# Side-chain substitutions in a minibinder against 2-C-methyl-D-erythritol 2,4-cyclodiphosphate synthase

## The starting design

The starting design is an 88-residue minibinder that lays a β-sheet against helices and loops of its target, bacterial 2-C-methyl-D-erythritol 2,4-cyclodiphosphate synthase. All structures and outcomes here are computed by a predictive model, and none is measured experimentally.

Target sequence: MSDLRIGLGVDAHALEEGVPLVLGGVHIDHPRGLAGHSDGDVIAHALADALLGAAGLADIGALFPSDDERYRGADSLELLAEAYRRVREAGYELVNADCVLVGQQPKIALHREEMRRLLAAALGVEAGRVNVRATTTDRLGFTGRGEGLAAEAVALLRR

Starting binder sequence: MSVREQILEILREKYGVEESEISAFIVMPVVVDEEDALSVLIAYRGKFFHARIKDSGKMTLYYRGSREIRKAKNLDELVEALIEIARR

In silico complex, binder last:
């Protein structure tokens, strides 16, 4: 009998001048990047939280505290890989995941395939199990005003 | 010989790194600044290295953990930079 678990991850960061932008593992040439103690990759962070949530584990902030010297400046793909390693230790494996970037700019259509492959590689799964999409909203809210980017991810696990 | 095979050969012959020590190795075609290139992800010793190898021969290695960008003129230099960071 299949034991299925679903998890949701949500992350958002402010856009800041002079900070490199990393999304879905890809460095994107853009005048502003996402602020934070890591590389600010909201897509990777949302996906990690979806995986952890589906497994009933603590979120990324609890597992990788920003004040811990071991994680200062951490690569979000490394954090994602570690999150999934813990999910596997709990006895679960990924069925599939879907990630959505929410924001006006930058457009990521040309980067989607690279993002899918980098995220899947960090997890050690086939690229077909990870999807990445974007929505450019109607300029409503902080994402509509260009103040930041948000990401949502859903993960389905089985045991 | 593919870029993947060339990198693996340098890792093995110059640095004694076997393919089994590489936990992820992805090579995919991309376009960078209207130039054809290869996007390369290599995971070694828990670190993720992202490289861009342009058709022009220009190469960069990016390690986001330290936010380092290392330029290379050939695969030998690219792998040397990877190993230097990995040994820290």
């Amino acid at each position: 009998m299949s034991d299925l678990r679903i998890g949701l991850g949500v992350d958002a960061h402010a856009l800041e001048e002079g900070v490199p932008l990393v999304l879905g593992g890809v460095h994107i040439d853009h005048p502003r990047g996402l602020a934070g103690h890591s590389d600010g990759d909201v897509i990777a962070h949302a996906l990690a939280d979806a995986l952890l949530g589906a497994a009933g584990l603590a979120d990324i902030g609890a597992l990788f505290p920003s004040d811990d010297e071991r994680y200062r400046g951490a690569d979000s793909l490394e954090l994602l890989a570690e999150a999934y390693r813990r999910v596997r230790e709990a006895g679960y494996e990924l069925v599939n995941a879907d990630c959505v970037l929410v924001g006006q700019q930058p457009k990521i259509a040309l980067h989607r395939e690279e993002m899918r492959r980098l995220l899947a590689a960090a997890l050690g799964v086939e690229a077909g199990r990870v999807n990445v999409r974007a929505t450019t909203t109607d300029r409503l809210g902080f994402t509509g005003r260009g103040e930041g980017l948000a990401a949502e991810a859903v993960a389905l696990l089985r045991r | 010989m593919s870029v993947r095979e060339q990198i693996l050969e340098i890792l093995r012959e110059k640095y004694g790194v076997e393919e089994s020590e590489i936990s992820a190795f992805i090579v995919m075609p991309v376009v960078v600044d209207e130039e054809d290139a290869l996007s390369v992800l290599i995971a070694y010793r828990g670190k993720f290295f992202h490289a861009r190898i342009k058709d022009s021969g220009k190469m960069t290695l990016y390690y986001r953990g330290s936010r380092e960008i290392r330029k290379a003129k050939n695969l030998d230099e690219l792998v040397e930079a990877l190993i230097e960071i990995a040994r820290r």

The binder's first three strands face the target's helices. Binder I26 rests on target A121, M28 on target E114 and R117, and L41 on target L118, while binder F48 sits among target L77, E78, A81 and A122. Binder S39, H50 and R52 converge on target E114 with hydrogen bonds and a salt bridge.

Further along the binder, Y62, R64 and R67 meet the target's loops. Y62 lies against target H27, R64 forms a salt bridge with target D39, and R67 hydrogen-bonds to the backbone of target S38.

Each mutant is built on and compared with the best design so far, called the reference. Substitutions always refer to the binder.

## T60I

T60, on the fourth strand, has no steady contact with the target. With isoleucine in its place, the mutant ranks better and becomes the reference.

I60 makes no steady contact either. Elsewhere, binder H50 gains a contact with target L118, and binder R64 stops leaning on target D75. Isoleucine suits β-strands and may help the sheet hold its shape, but the position's own contacts do not explain the gain.

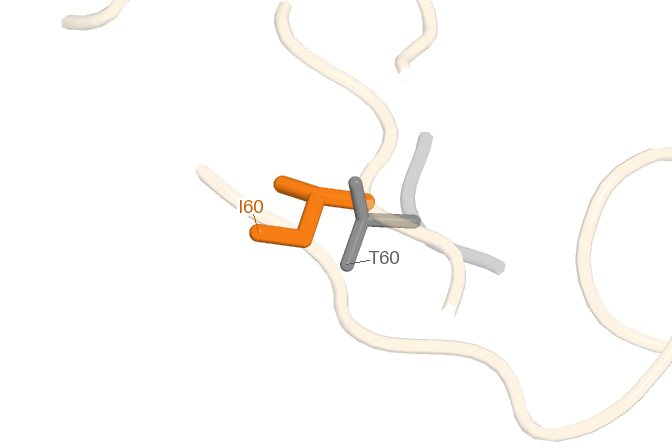
T60I, with no target residue near enough to draw; close-ups show the old side chain in gray, the new one in orange and target residues in blue. In every panel, a dashed line is a polar contact in that particular model; the description keeps to bonds found in a majority of the models.

## F48Y and R67N

F48, on the third strand, nestles among target L77, E78, A81 and A122, and has a backbone hydrogen bond with target E78. R67, on the fifth strand, hydrogen-bonds to the backbone of target L34 and S38. The mutant with tyrosine and asparagine at these positions scores far below the reference and is dropped.

The model cannot place it with confidence. Tyrosine may push a hydroxyl into a largely nonpolar site, and asparagine may be too short to reach the loop backbone. Either could be responsible.

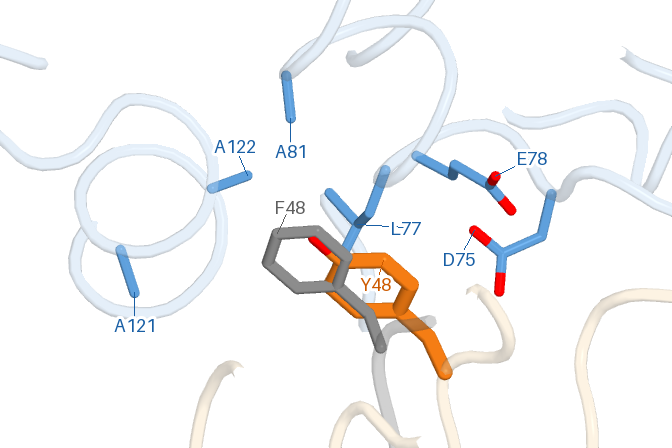
F48Y beside target L77, E78, A81, A121 and A122.

## M28L and L41I

M28, on the first strand, lies across target E113, E114 and R117. L41, on the second, touches target L118. Changing them to leucine and isoleucine gives a mutant that is predicted to bind far better, and both substitutions are carried forward.

L28 touches only target E113, while I41 reaches target R117 as well as L118. Binder F48 gains target A121, R52 adds a hydrogen bond to target H111, and R64 gains a contact with target V22. Binder I26 leaves target A121, and F48 loses its backbone hydrogen bond. These scattered changes suggest that the sheet settles differently on the helices, though this mutant cannot divide the credit between the substitutions.

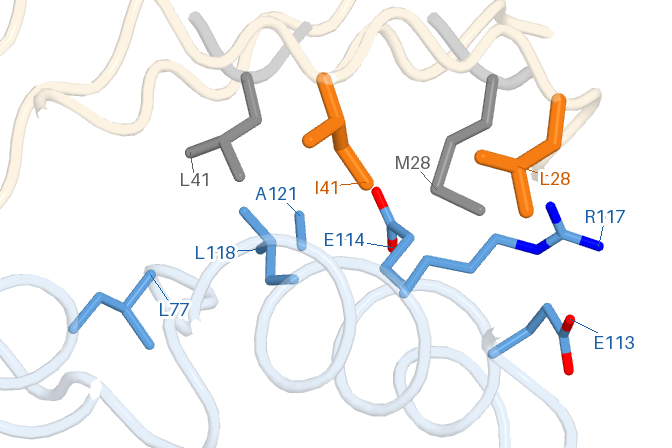
M28L and L41I near target E113, E114, R117, L118 and A121.

## R52Y

R52, on the third strand, forms a salt bridge with target E114 and a hydrogen bond with target H111. The tyrosine mutant comes out far behind in the prediction, so arginine stays.

No reliable binding pose emerges. Tyrosine is neutral and comparatively rigid, so the likely cost is the loss of a flexible, positive partner for the target's glutamate.

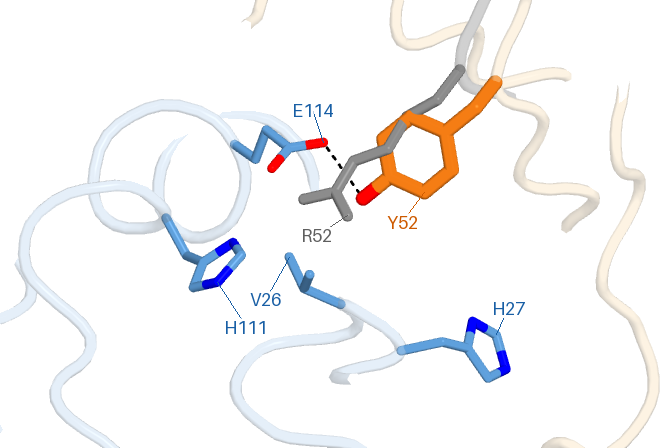
R52Y with target V26, H27, H111 and E114.

## I41L and R64S

I41 contacts target R117 and L118. R64, in a binder loop, lies along target V22, G25 and L77, hydrogen-bonds to the G25 backbone and now forms its salt bridge with target D75. With leucine restored at 41 and serine at 64, the mutant ranks far worse and is not kept.

L41 touches target L118 and A121 but not R117. S64 stays against target V22, contacts target D39, and hydrogen-bonds to both D39 and D75. Binder I26 loses target R117, and F48 loses target A121. Because serine finds polar partners, the altered packing on the helix is a plausible cause, although this pair alone cannot establish that.

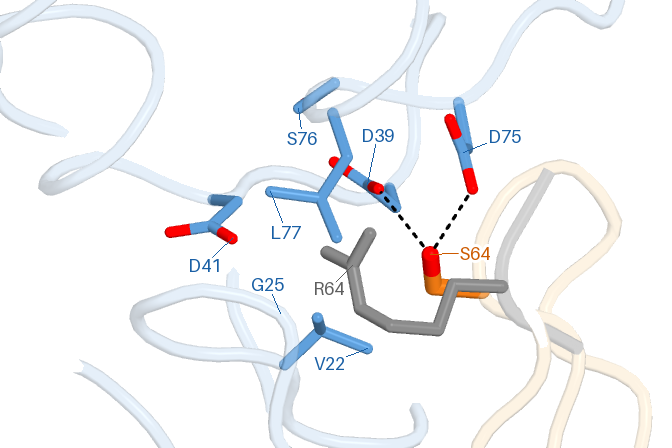
R64S among target V22, G25, D39, D75 and L77.

## R64D

Here aspartate replaces R64, the loop residue that pairs with target D75 and touches target V22, G25 and L77. The mutant is predicted to bind far worse, and the reference stands.

Its position on the target is uncertain. The substitution brings a negative charge close to target D39 and D75, so repulsion is the probable explanation.

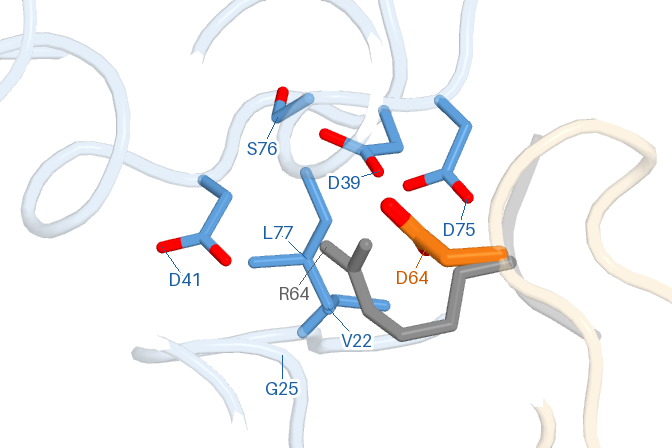
R64D laid onto the reference's pose, near target V22, G25, D39 and D75.

## F48Y and R64D

This mutant combines tyrosine at F48, whose ring contacts target L77, E78, A81, A121 and A122, with aspartate at R64, the partner of target D75. It scores far below the reference and is discarded.

Again the model finds no dependable arrangement. R64D does this by itself, so the result says little about tyrosine except that it offers no rescue.

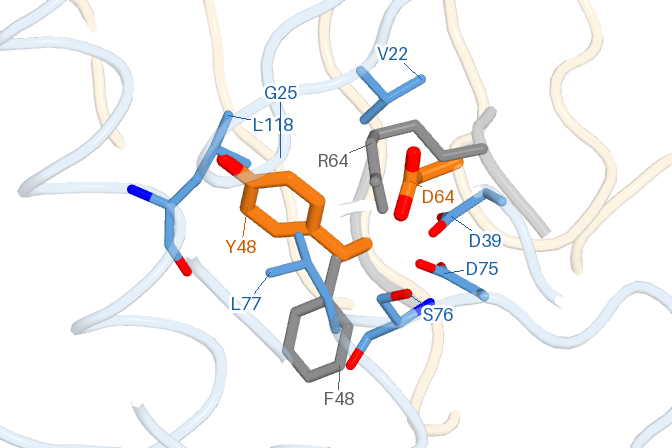
F48Y and R64D laid onto the reference's pose, with target V22, D39, D75, L77 and L118.

## S39A and Y62W

S39, on the second strand, touches and hydrogen-bonds to target E114. Y62, on the fourth, rests against target H27. The mutant carrying alanine and tryptophan comes out far behind in the prediction, and neither change is retained.

The complex is not confidently modelled. Alanine removes a hydrogen-bonding hydroxyl, while tryptophan's larger ring system may fit poorly beside the histidine. The two effects are not separated here.

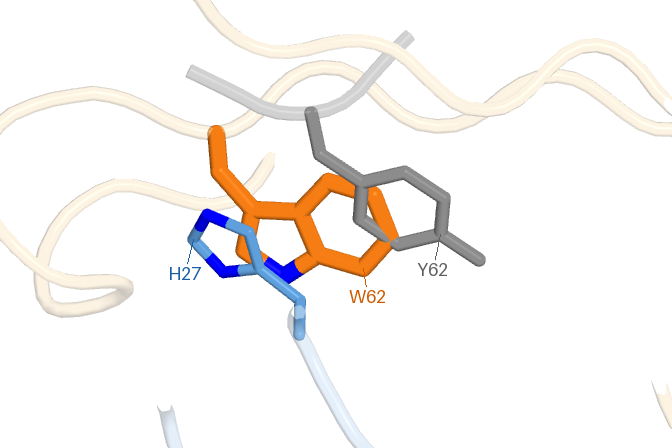
Y62W next to target H27.

## F48Y and Y63R

F48 occupies the patch around target L77, A81 and A122, and Y63, on the fourth strand, hydrogen-bonds to neighbouring target E78. Substituting tyrosine and arginine gives a mutant that ranks far worse, leaving the reference unchanged.

There is no trustworthy pose to inspect, even though arginine could in principle pair with the glutamate. F48Y recurs in mutants that fare poorly, which casts suspicion on its hydroxyl, but each has a second substitution that could account for the loss.

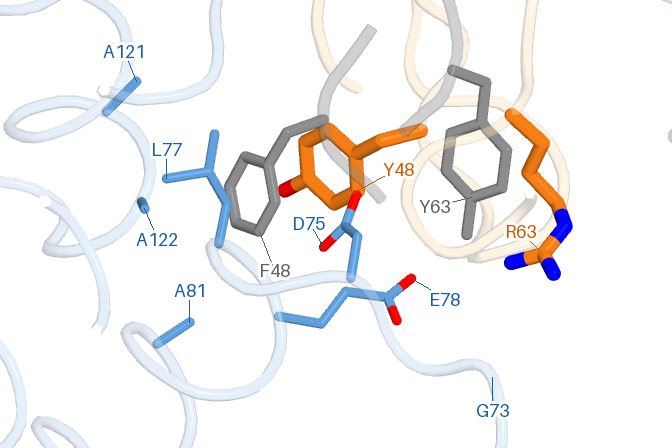
F48Y and Y63R with target D75, L77, E78, A81 and A122.

## G46H and H50M

G46, in a binder loop, only grazes target E78. H50, on the third strand, contacts target V26 and L118 and hydrogen-bonds to target E114. With histidine at 46 and methionine at 50, the mutant is predicted to bind far worse and is set aside.

The prediction gives it no clear seat on the target. Methionine cannot reproduce histidine's hydrogen bond to the glutamate, and replacing glycine may strain the loop. Either or both may matter.

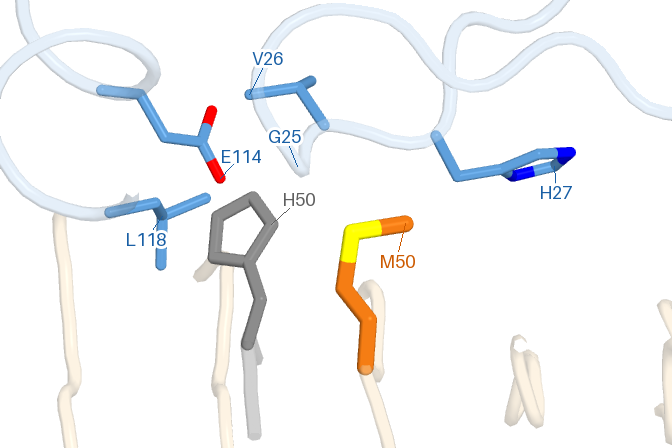
H50M near target V26, H27, E114 and L118.

## Y62F

Y62 lies against target H27, and phenylalanine keeps its ring while removing the hydroxyl. The mutant scores far below the reference, so tyrosine remains.

The model no longer docks the binder with confidence. This points to a role for the hydroxyl, but Y62 shows no hydrogen bond to the target, and its contacts leave the size of the loss unexplained.

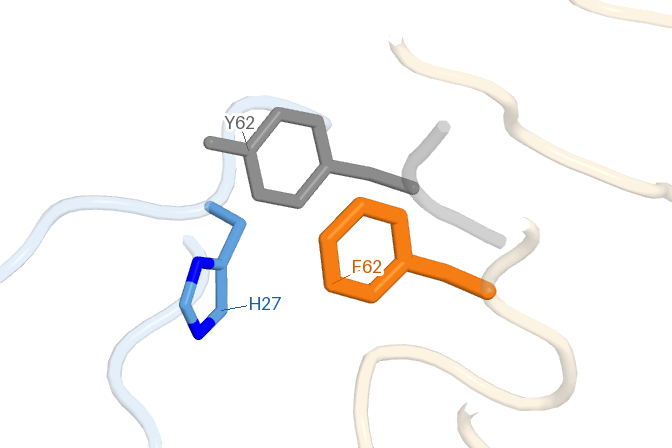
Y62F next to target H27.

## I26V and R64S

Binder I26, on the first strand, touches target R117. R64 spans target V22, G25 and L77 and pairs with target D75. Shortening them to valine and serine yields a mutant that comes out ahead in the prediction and becomes the reference.

Binder V26 keeps the contact with target R117. S64 touches target V22 and hydrogen-bonds to target D39 and D75. A small, neutral hydrogen-bond donor thus appears able to stand in for arginine at this acidic spot, although neither substitution can be credited alone.

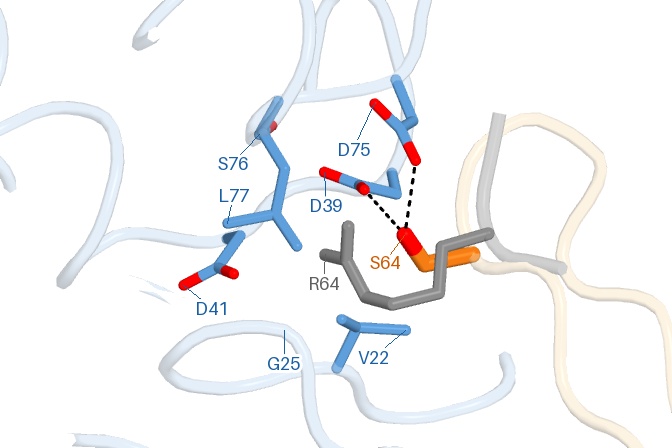
R64S with target V22, G25, D39, D75 and L77.

## I41L

I41 bears on target R117 and L118, and this time it changes to leucine with no other substitution. The mutant ranks far worse, and isoleucine is kept.

L41 retains only target L118. Binder V26 loses target R117, F48 loses target A121, and R52 loses its hydrogen bond to target H111. New contacts, from binder L28 to target E114 and R117 and from binder Y63 to the backbone of target G73, do not compensate.

Since leucine and isoleucine are isomers, shape is the likely cause: branching next to the backbone may seat the strand better against the helix. The result also suggests that position 41 drives much of the gain from M28L with L41I, and much of the loss from I41L with R64S.

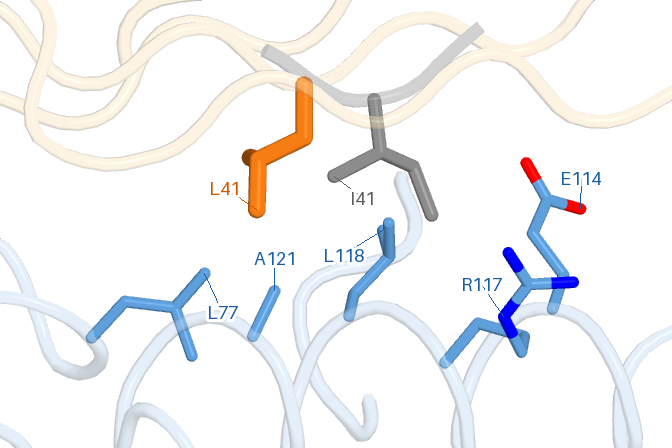
I41L facing target E114, R117, L118 and A121.

## S39A and S64P

S39 hydrogen-bonds to target E114, while S64 hydrogen-bonds to target D39 and D75 and touches target V22. With alanine and proline in their places, the mutant is predicted to bind worse and is not carried forward.

A39 still touches target E114, and P64 contacts only target G25. Both serines' hydrogen bonds are gone, which probably accounts for the decline, though proline may also reshape the loop. The pose survives S39A here, hinting that tryptophan is the more disruptive change in the earlier S39A and Y62W mutant, albeit on a different reference.

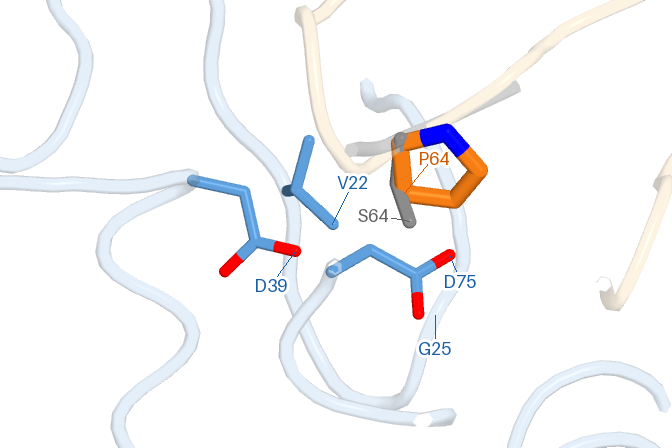
S64P near target V22, G25, D39 and D75.

## L28V and R67K

L28 touches target E113. R67 hydrogen-bonds to the backbone of target P20, L34, S38 and D39, and also lies against P20 and D39. The mutant with valine and lysine scores far below the reference and is dropped.

V28 contacts target R117 instead of E113, K67 keeps only a contact with target P20, and binder H50 loses target V26. Lysine preserves the charge but lacks arginine's broad, flat array of hydrogen-bond donors. The vanished backbone bonds are a likely cause, though L28V may contribute.

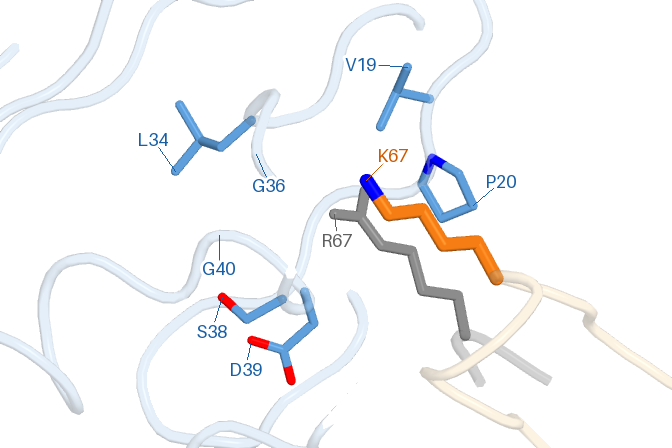
R67K beside target P20, L34, S38 and D39.

## The final design

The best design overall is the I26V and R64S mutant, which also carries T60I, M28L and L41I. It ranks far better than the starting design, and its interface is predicted with confidence.

Final binder sequence: MSVREQILEILREKYGVEESEISAFVVLPVVVDEEDALSVIIAYRGKFFHARIKDSGKMILYYSGSREIRKAKNLDELVEALIEIARR

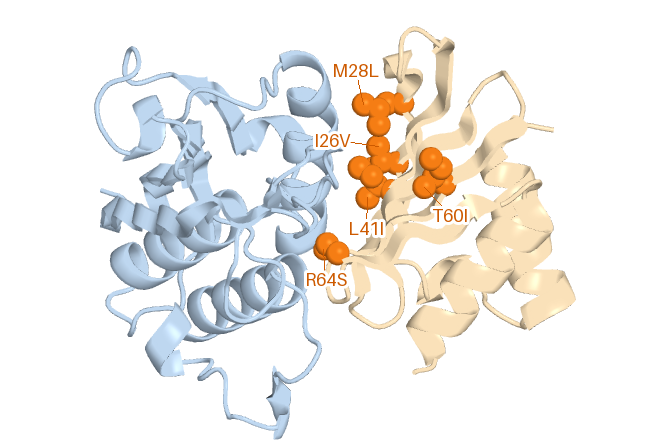
The final complex, with the target in pale blue, the binder in pale orange and the side chains that differ from the start as orange spheres.

## What the predictions favor against this target

On the target's helices, the predictions favor closely fitted nonpolar side chains. The clearest case is binder position 41, where isoleucine against target R117 and L118 ranks far better than leucine. Binder A24, V26, L28 and V30 line the same helix, and F48 covers the patch formed by target L77, E78, A81, A121 and A122. Phenylalanine is the safer choice there, although tyrosine is never tested alone. Away from direct contact, isoleucine at 60 scores above threonine.

The target's acidic residues call for hydrogen-bond donors and positive charge. Target E114 is held by binder S39, H50 and R52, with the best evidence for keeping the arginine. Target E78 pairs with binder K47 and Y63. Near target D39 and D75, position 64 accommodates serine or arginine.

On the target's loops, the predictions favor tyrosine at binder position 62, beside target H27, and arginine at 67, where it can hydrogen-bond to exposed backbone.

The changes to avoid most clearly are leucine at 41, tyrosine at 52, phenylalanine at 62 and aspartate at 64, each of which ranks far worse by itself. Paired substitutions also argue, less directly, against removing the hydrogen bonds at 39, 50, 64 and 67. Even a substitution that looks conservative can carry a large predicted cost on this surface.